# Substitutions in a minibinder designed against AcrR

The target is the DNA-binding transcriptional repressor AcrR from Chitinibacteraceae.

Target sequence: MARMNSQSRSSQTRQALLDAARQLLIEQGYARLAETRVCDRAGVSRGALRYHFPEGLLDLLPALLDELIDIEGGKIDPAGLFNPRERMYLALYGLAHAQGQTDSLAVLELWMAARGDERLAERLNPIMDSADRRIFGFAPDAPFEPDLLAWRLMLHGASLHVFSLDYDRAKLTAALQWVLKQWPMPESLQQKLAARRAEATASASSESTPNTADAG

Starting binder sequence: MTKEEYEEMIEELREINSNLLEILLELAKFLSNEQLKQISDLRNDAERLEYRLKKAKEEGDEEFEEAFDELEEKYEEFVDEIEEELEEEEEE

Co-folded model of the target and the binder:
């Protein structure tokens, strides 16, 4: 019986479609996005796309946006320990050291695409409205803080810088590092990281190999 | 997979990402561009696997274990490489 893993192949196909759309958004923008291009990049048929996303891009792009927001939130705060100011610092720090494409550009492309497409906006806006909470941990009633908005504006600008005539990754990194010197790491974040280092050092003194998940 | 297996894999993925974040925060100045890319790729892979597992929950099985084993192997190789480089710098 060679039919095992049909659900596994189906899940892999769904993910390949999401990854293809993400890559195409970053490389070519929303204006050139089409089901055929997504399918060609993912190496799957249009029928497979419609099986997973019956309304085509109207189903695929909201699923992609949901994934991108969740991934970004988890990368910034994997253990759920940081407040919004700490997360904003970490987001900028991560972007300053990014090598290659960033998912922030894909999110911005979807944001801009929704302005011109009411049906897409109906599907994307609820997900976009969740982004502050899911990425940065803002409570629904969090007070406005002007410097955190300024940081978010800089994150958006850094993501768009790839379109500049003088784009240079090393120069972008240097610019973001200059910003980080003006806005040093919050003391509370320093304390949290120091506490984790102390705990890791105490554990490592008794082990010779990394203690990772038991692989079945 | 059992509920316990699901929750444990979620926790292990979060720990991998947390450790890589700390390496980035502490050592970024000393890492090559290729090592910075490896951190980014590993962290993205861990978060994507966590996201997929949360959608599948207890219906996840062999597919997720295989993906986790591949991620863990790459992660351990990376950490071992970093630790060896740090030990070489400390020796005089």
């Amino acid at each position: 019986m060679a039919r095992m893993n049909s659900q596994s192949r189906s899940s892999q196909t769904r993910q390949a479609l999401l990854d293809a759309a993400r890559q195409l958004l970053i490389e070519q923008g929303y204006a050139r996005l089409a089901e055929t291009r997504v399918c060609d990049r993912a190496g799957v048929s249009r029928g497979a796309l419609r099986y997973h996303f019956p309304e085509g891009l109207l189903d695929l792009l909201p699923a992609l946006l949901d994934e991108l927001i969740d991934i970004e939130g988890g990368k910034i705060d994997p253990a759920g320990l940081f407040n919004p100011r700490e997360r904003m610092y970490l987001a900028l720090y991560g972007l300053a050291h990014a090598q290659g494409q960033t998912d922030s550009l894909a999110v911005l492309e979807l944001w801009m695409a929704a302005r011109g497409d009411e049906r897409l906006a109906e599907r994307l806006n609820p997900i976009m409205d969740s982004a502050d909470r899911r990425i940065f941990g803002f409570a629904p009633d969090a007070p406005f803080e002007p410097d955190l908005l300024a940081w978010r504006l800089m994150l958006h600008g850094a993501s768009l810088h790839v379109f500049s005539l003088d784009y240079d990754r090393a120069k972008l990194t240097a610019a973001l590092q200059w910003v980080l010197k003006q806005w040093p790491m919050p003391e509370s974040l320093q304390q949290k990281l120091a506490a984790r280092r102390a705990e890791a050092t105490a554990s490592a003194s008794s082990e010779s190999t990394p203690n990772t998940a038991d692989a079945g | 997979m059992t509920k316990e297996e699901y929750e444990e894999m979620i926790e292990e993925l979060r720990e991998i990402n947390s450790n890589l974040l700390e390496i980035l925060l502490e050592l970024a100045k000393f890492l090559s561009n290729e090592q910075l890319k490896q951190i980014s790729d590993l962290r993205n892979d861990a978060e994507r696997l966590e996201y997929r597992l949360k959608k599948a929950k207890e219906e996840g099985d062999e597919e997720f274990e295989e993906a986790f084993d591949e991620l863990e192997e790459k992660y351990e190789e990376f950490v071992d490489e970093i630790e060896e480089e740090l030990e070489e710098e400390e020796e005089e």

All structures and binding effects described here come from computed models of the complex, not from measurement.

## Mutant 1

Combining Glu12Asp, Asn17Thr, Leu25Tyr and Glu47Asp in the binder is predicted to weaken binding greatly. In the parent sequence, Leu25 rests against target Leu90, Tyr93 and Leu193, and Glu47 against target Ile71, Gly74 and Lys75. Tyrosine may crowd the first patch and aspartate may fall short of the second, but the mutant cannot be placed reliably enough to tell.

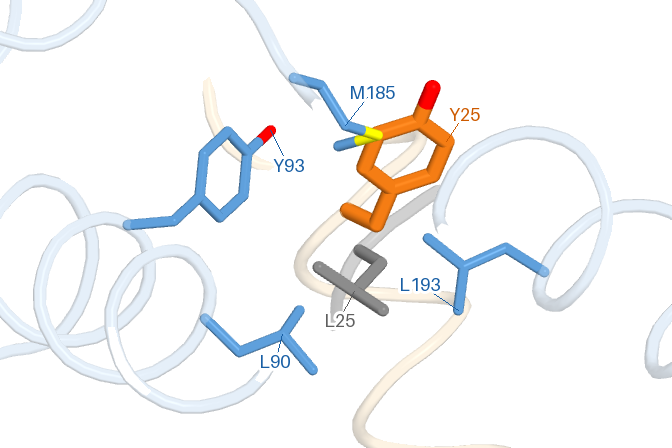
Leu25Tyr is shown with the old side chain in gray, the new one in orange, and target Leu90, Tyr93, Met185 and Leu193 in blue. Only one of the repeated predictions is pictured each time, with dashes for its possible hydrogen bonds; the text follows the consensus of the predictions, so the two can differ.

## Mutant 2

With Leu24Asn and Glu63Asp, predicted affinity is lower. Binder Leu24 lies against target Tyr93 and His97, whereas asparagine makes only a backbone hydrogen bond to Tyr93. Binder Glu63 only grazes the target, so the loss of nonpolar contact with the two rings is the likelier cause.

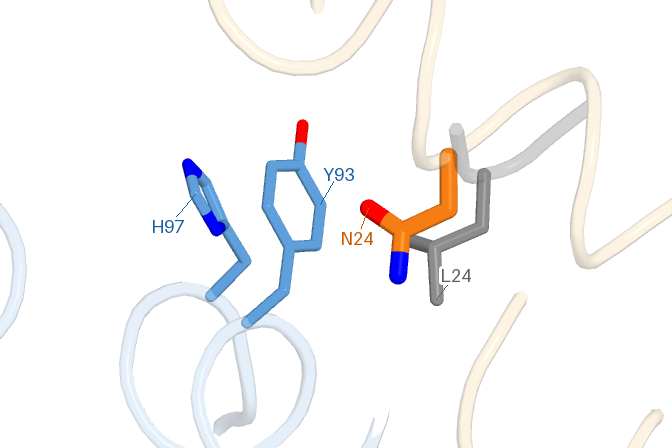
Leu24Asn is shown beside target Tyr93 and His97.

## Mutant 3

Glu22Ala with Glu47Arg leaves predicted binding essentially unchanged. Alanine gives up a salt bridge to target Arg196, while arginine keeps the packing of position 47 and adds a salt bridge to target Asp70. The effects may cancel, or both may be small. The parent sequence is retained.

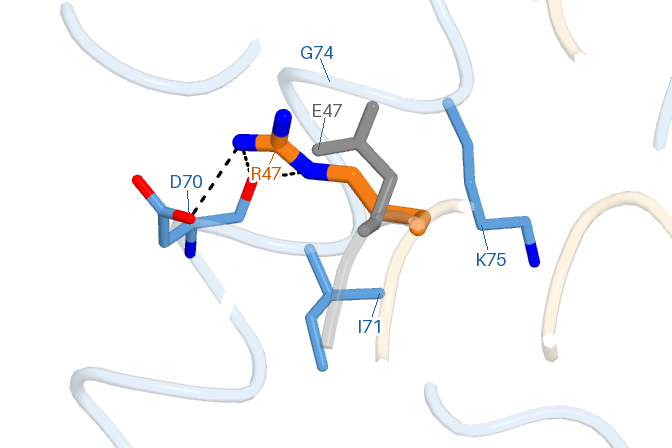
Glu47Arg is shown with target Asp70, Ile71, Gly74 and Lys75.

## Mutant 4

The pair Leu36Ile and Arg48Ser is computed to be strongly unfavorable. Serine removes a positive charge near target Arg22, but it scarcely reaches target Ile71, which the arginine covers. Binder residue 36 switches from target Gln99 to His97, and binder Asn33 also loses Gln99. Either region could account for the result.

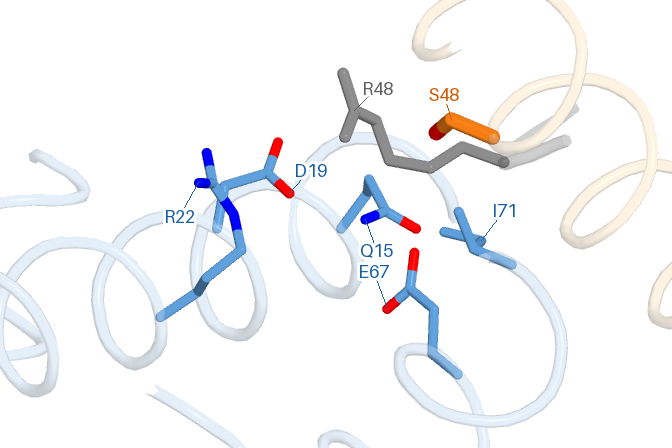
Arg48Ser is shown with target Gln15, Asp19, Arg22, Glu67 and Ile71.

## Mutant 5

The mutant carrying Arg43Ile, Glu47Asp, Arg48Gln and Arg52Ala is predicted to bind much worse. In the parent sequence, these second-helix residues contact target Gln15, Ile71, Gly74 and Lys75. Removing three arginines may leave the helix poorly matched to the acidic target residues nearby, although no dependable binding mode emerges to confirm this.

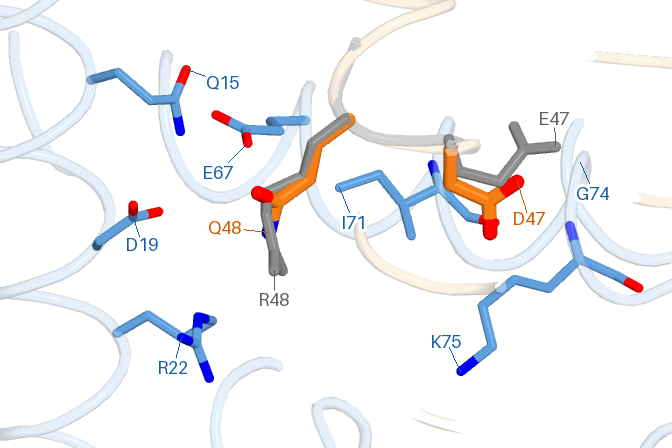
Glu47Asp and Arg48Gln are overlaid on the parent pose, with target Gln15, Asp19, Arg22, Glu67, Ile71, Gly74 and Lys75.

## Mutant 6

Asn17Val together with Glu47Gln is predicted to strengthen binding. Valine keeps the contact with target Pro78 and adds one with Lys75, plausibly because it suits the proline ring and the lysine's hydrocarbon stem. Glutamine preserves packing against target Ile71, Gly74 and Lys75 while removing a negative charge near Asp70. Binder Arg48 also gains a salt bridge to target Asp19. Both substitutions enter the parent sequence, their separate contributions unresolved.

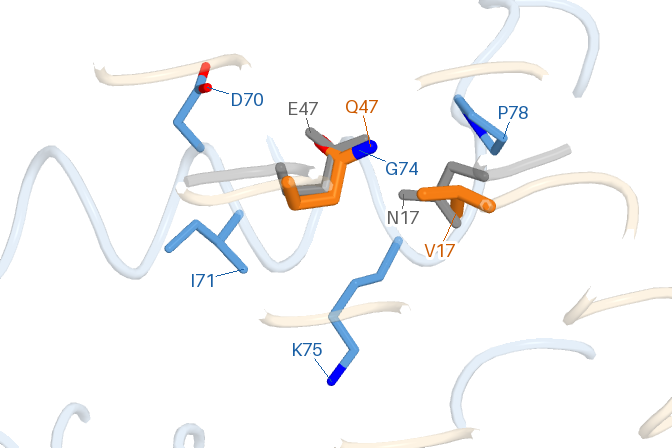
Glu47Gln and Asn17Val are shown with target Asp70, Ile71, Gly74, Lys75 and Pro78.

## Mutant 7

After Arg43Met and Asn44Ser, predicted binding is reduced. Both binder positions originally touch target Lys75 and hydrogen-bond to it, Arg43 through the lysine's backbone. Methionine keeps only the packing and serine only the hydrogen bond, which suggests a looser hold on this lysine. The salt bridge from binder Arg48 to target Asp19 also disappears.

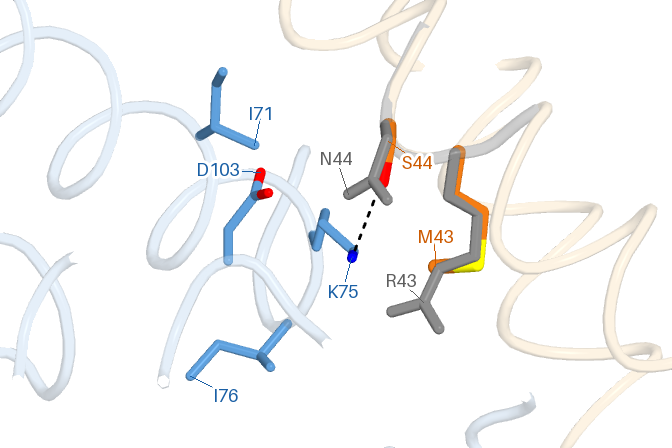
Asn44Ser and Arg43Met are shown with target Ile71, Lys75, Ile76 and Asp103.

## Mutant 8

Arg14Lys combined with Leu24Asn is computed to be unfavorable. Lysine retains little of the arginine's contact with target Pro78, and asparagine again trades packing against target Tyr93 and His97 for a backbone hydrogen bond. The agreement with mutant 2 suggests that binder position 24 needs nonpolar surface.

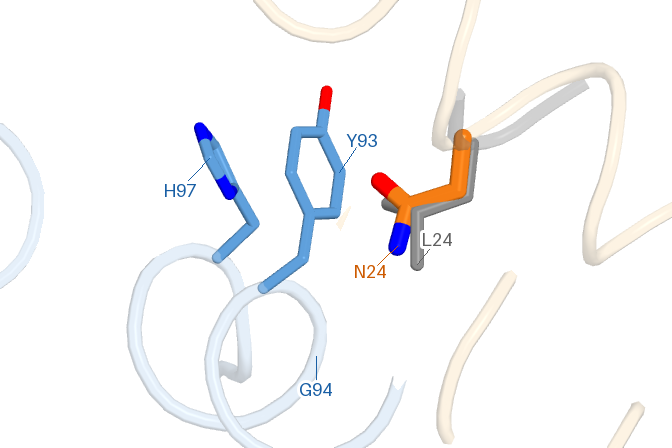
Leu24Asn is shown beside target Tyr93, Gly94 and His97.

## Mutant 9

With Leu24Met, Ala28Leu, Arg48His and Glu62Lys, predicted affinity is much lower. Histidine still touches target Ile71 but lacks the arginine's salt bridges to target Asp19 and Glu67. Methionine loses target His97, the larger Leu28 gains no new partner, and binder Asn44 releases target Lys75. Binder position 62 is peripheral, so the other three substitutions probably matter more.

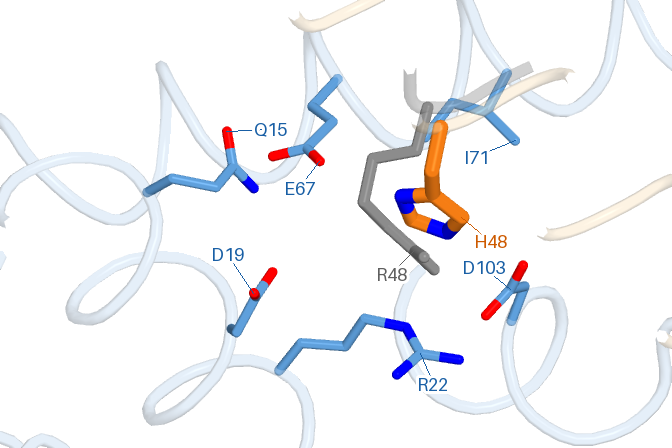
Arg48His is shown with target Gln15, Asp19, Arg22, Glu67, Ile71 and Asp103.

## Mutant 10

Glu22Ser, Arg48Gly, Asp61Glu and Glu63Gln are together predicted to weaken binding sharply. Glycine forfeits both salt bridges of binder Arg48 and most of its contact with target Ile71, and it may destabilize the helix. Binder Ser22 loses the salt bridge to target Arg196, and binder Gln63 loses target Ser8 and Gln12. The damage cannot be assigned to one site.

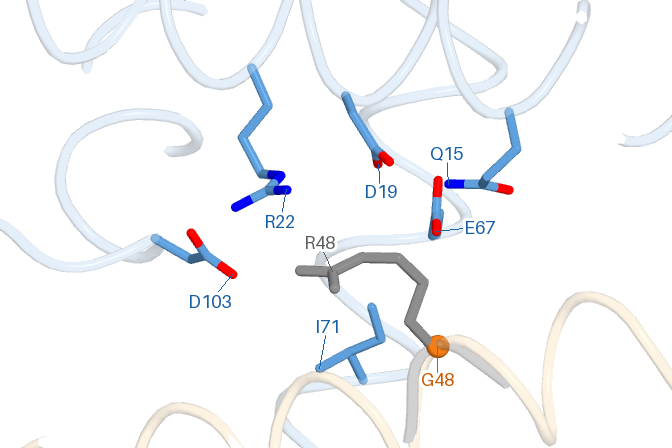
Arg48Gly is shown with target Gln15, Asp19, Arg22, Glu67, Ile71 and Asp103.

## Mutant 11

For Glu22Trp with Leu25Val, predicted binding is about the same. Tryptophan lies against target Arg196 without the former salt bridge. Valine keeps target Leu193 and a backbone hydrogen bond to Tyr93, but no longer packs against Leu90 or Tyr93. The broad indole ring may offset these losses. Neither substitution is carried forward.

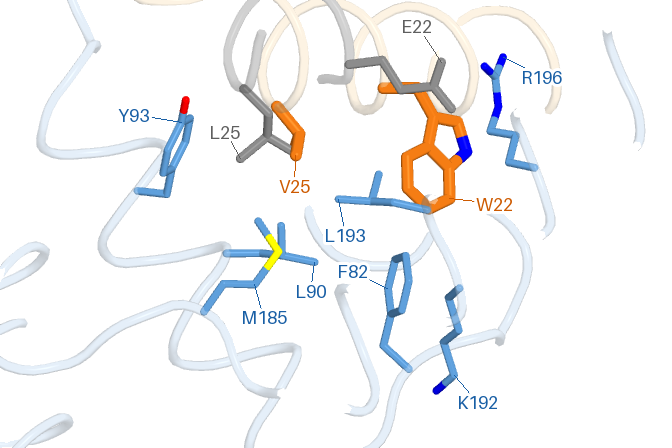
Leu25Val and Glu22Trp are shown with target Phe82, Leu90, Tyr93, Met185, Lys192, Leu193 and Arg196.

## Mutant 12

With Leu21Gln, Glu22Asp, Ser40Asp and Asn44Ser, predicted affinity is higher. Binder Gln21 exchanges packing against target Leu90 for hydrogen bonds to target Arg196 and the Ile76 backbone. Binder Asp22 pairs with target Arg197 as well as Arg196. Position 40, previously without a stable partner, forms a salt bridge to target Lys75, with which binder Ser44 keeps both packing and a hydrogen bond.

Binder Ser18 also engages target Arg196. This wider polar network appears to outweigh the loss of two salt bridges elsewhere, and all four substitutions join the parent sequence. Asn44Ser also occurs in mutant 7, so its effect may depend on its neighbors, or Arg43Met may explain that earlier decline.

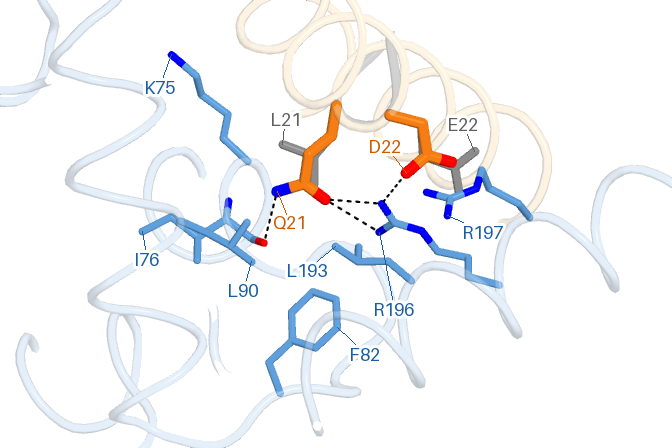
Leu21Gln and Glu22Asp are shown with target Lys75, Ile76, Phe82, Leu90, Leu193, Arg196 and Arg197.

## Mutant 13

The mutant with Arg14Leu, Tyr51Met, Arg52Leu and Phe64Trp is predicted to bind far worse. In the parent sequence, Tyr51 hydrogen-bonds to target Asp66, and Arg52 pairs with target Asp19 and Glu67. Nonpolar replacements probably suit this acidic surface poorly, but the modelled complex is too uncertain to reveal their contacts.

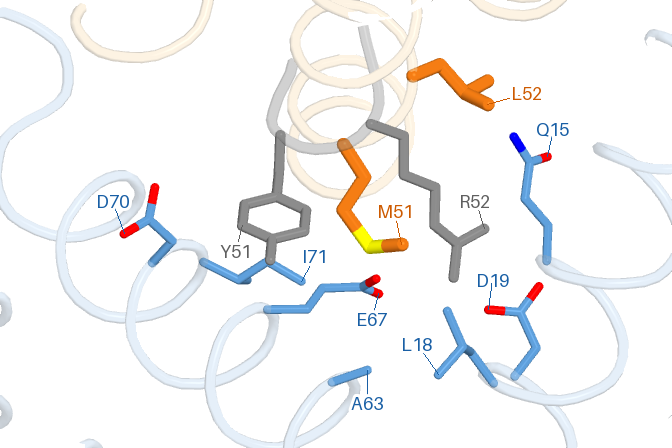
Tyr51Met and Arg52Leu are overlaid on the parent pose, with target Gln15, Leu18, Asp19, Ala63, Glu67, Asp70 and Ile71.

## Mutant 14

Arg14His, Asp22Glu, Leu25Tyr and Leu36Tyr greatly reduce predicted binding. The binder shifts: its residue 22 loses both salt bridges, and residues 14, 25 and 36 withdraw from target Pro78, Leu90 and Gln99, respectively. Binder Leu24 also leaves target Tyr93 and His97. As in mutant 1, tyrosine may be too bulky at position 25, though neither mutant isolates it.

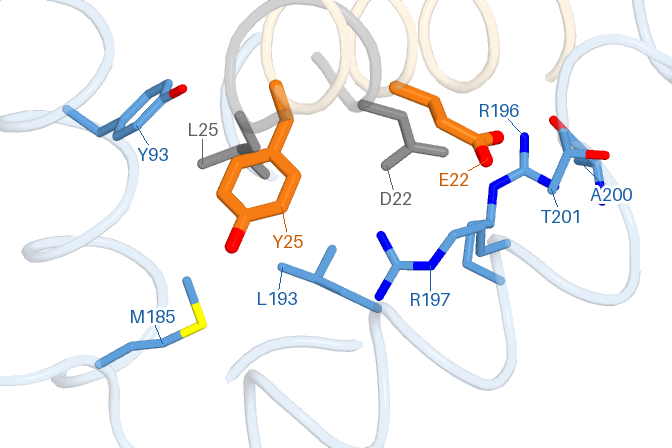
Leu25Tyr and Asp22Glu are shown with target Tyr93, Met185, Leu193, Arg196, Arg197, Ala200 and Thr201.

## Mutant 15

The set Leu36Tyr, Arg43Glu, Arg48Tyr and Glu62Leu is computed to be highly unfavorable. The binder docks differently, with its Tyr36 against target Arg169 and its Glu43 bonded to the backbone of target Gly100 instead of Lys75. Binder Tyr48 touches target Asp19, Arg22, Glu67 and Ile71 but cannot form the arginine's salt bridges to Glu67 and Asp103. The new contacts apparently fail to compensate.

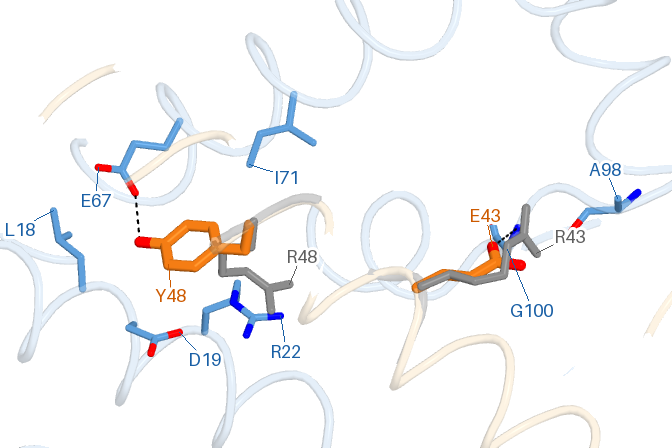
Arg48Tyr and Arg43Glu are shown with the parent binder overlaid on the new pose, beside target Leu18, Asp19, Arg22, Glu67, Ile71, Ala98 and Gly100.

## Final design and target preferences

Mutant 12 is the best design overall and is predicted to bind far better than the starting binder. It carries Asn17Val, Leu21Gln, Glu22Asp, Ser40Asp, Asn44Ser and Glu47Gln.

Final binder sequence: MTKEEYEEMIEELREIVSNLQDILLELAKFLSNEQLKQIDDLRSDAQRLEYRLKKAKEEGDEEFEEAFDELEEKYEEFVDEIEEELEEEEEE

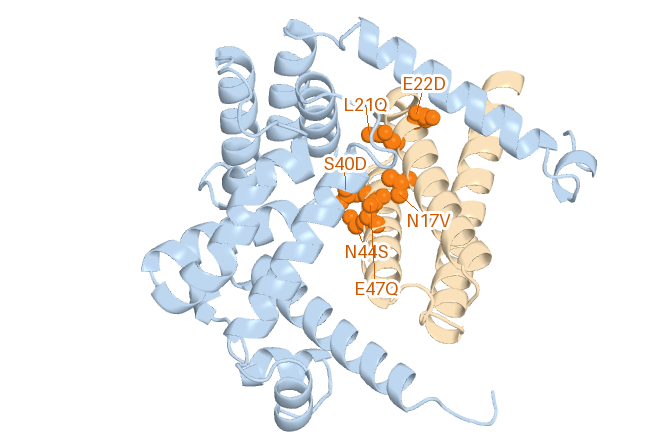
The final complex is shown with the target in pale blue, the binder in pale orange, and side chains that differ from the start as orange spheres.

Because every mutant combines substitutions, preferences at single positions are inferences. On the binder's first helix, the predictions favor aliphatic side chains in two places: Val17 beside target Pro78, and Leu24 and Leu25 against the patch formed by target Leu90, Tyr93, His97 and Leu193. Alongside these, they favor hydrogen-bonding and acidic residues (Ser18, Gln21, Asp22 and Glu26) facing target Arg196 and Arg197.

On the second helix, the predictions favor surrounding target Lys75 with binder Asp40, Arg43, Ser44 and a neutral Gln47. Long, positive side chains at binder positions 48 and 52, with the hydroxyl of Tyr51, complement target Asp19, Asp66, Glu67 and Asp103.

The clearest change to avoid is replacing binder Arg48, since every mutant lacking it has much lower predicted affinity, despite its proximity to target Arg22. The predictions also disfavor binders that lose Arg43 or Arg52, replace Leu36 with isoleucine or tyrosine, or carry asparagine at 24, tyrosine at 25 or aspartate at 47.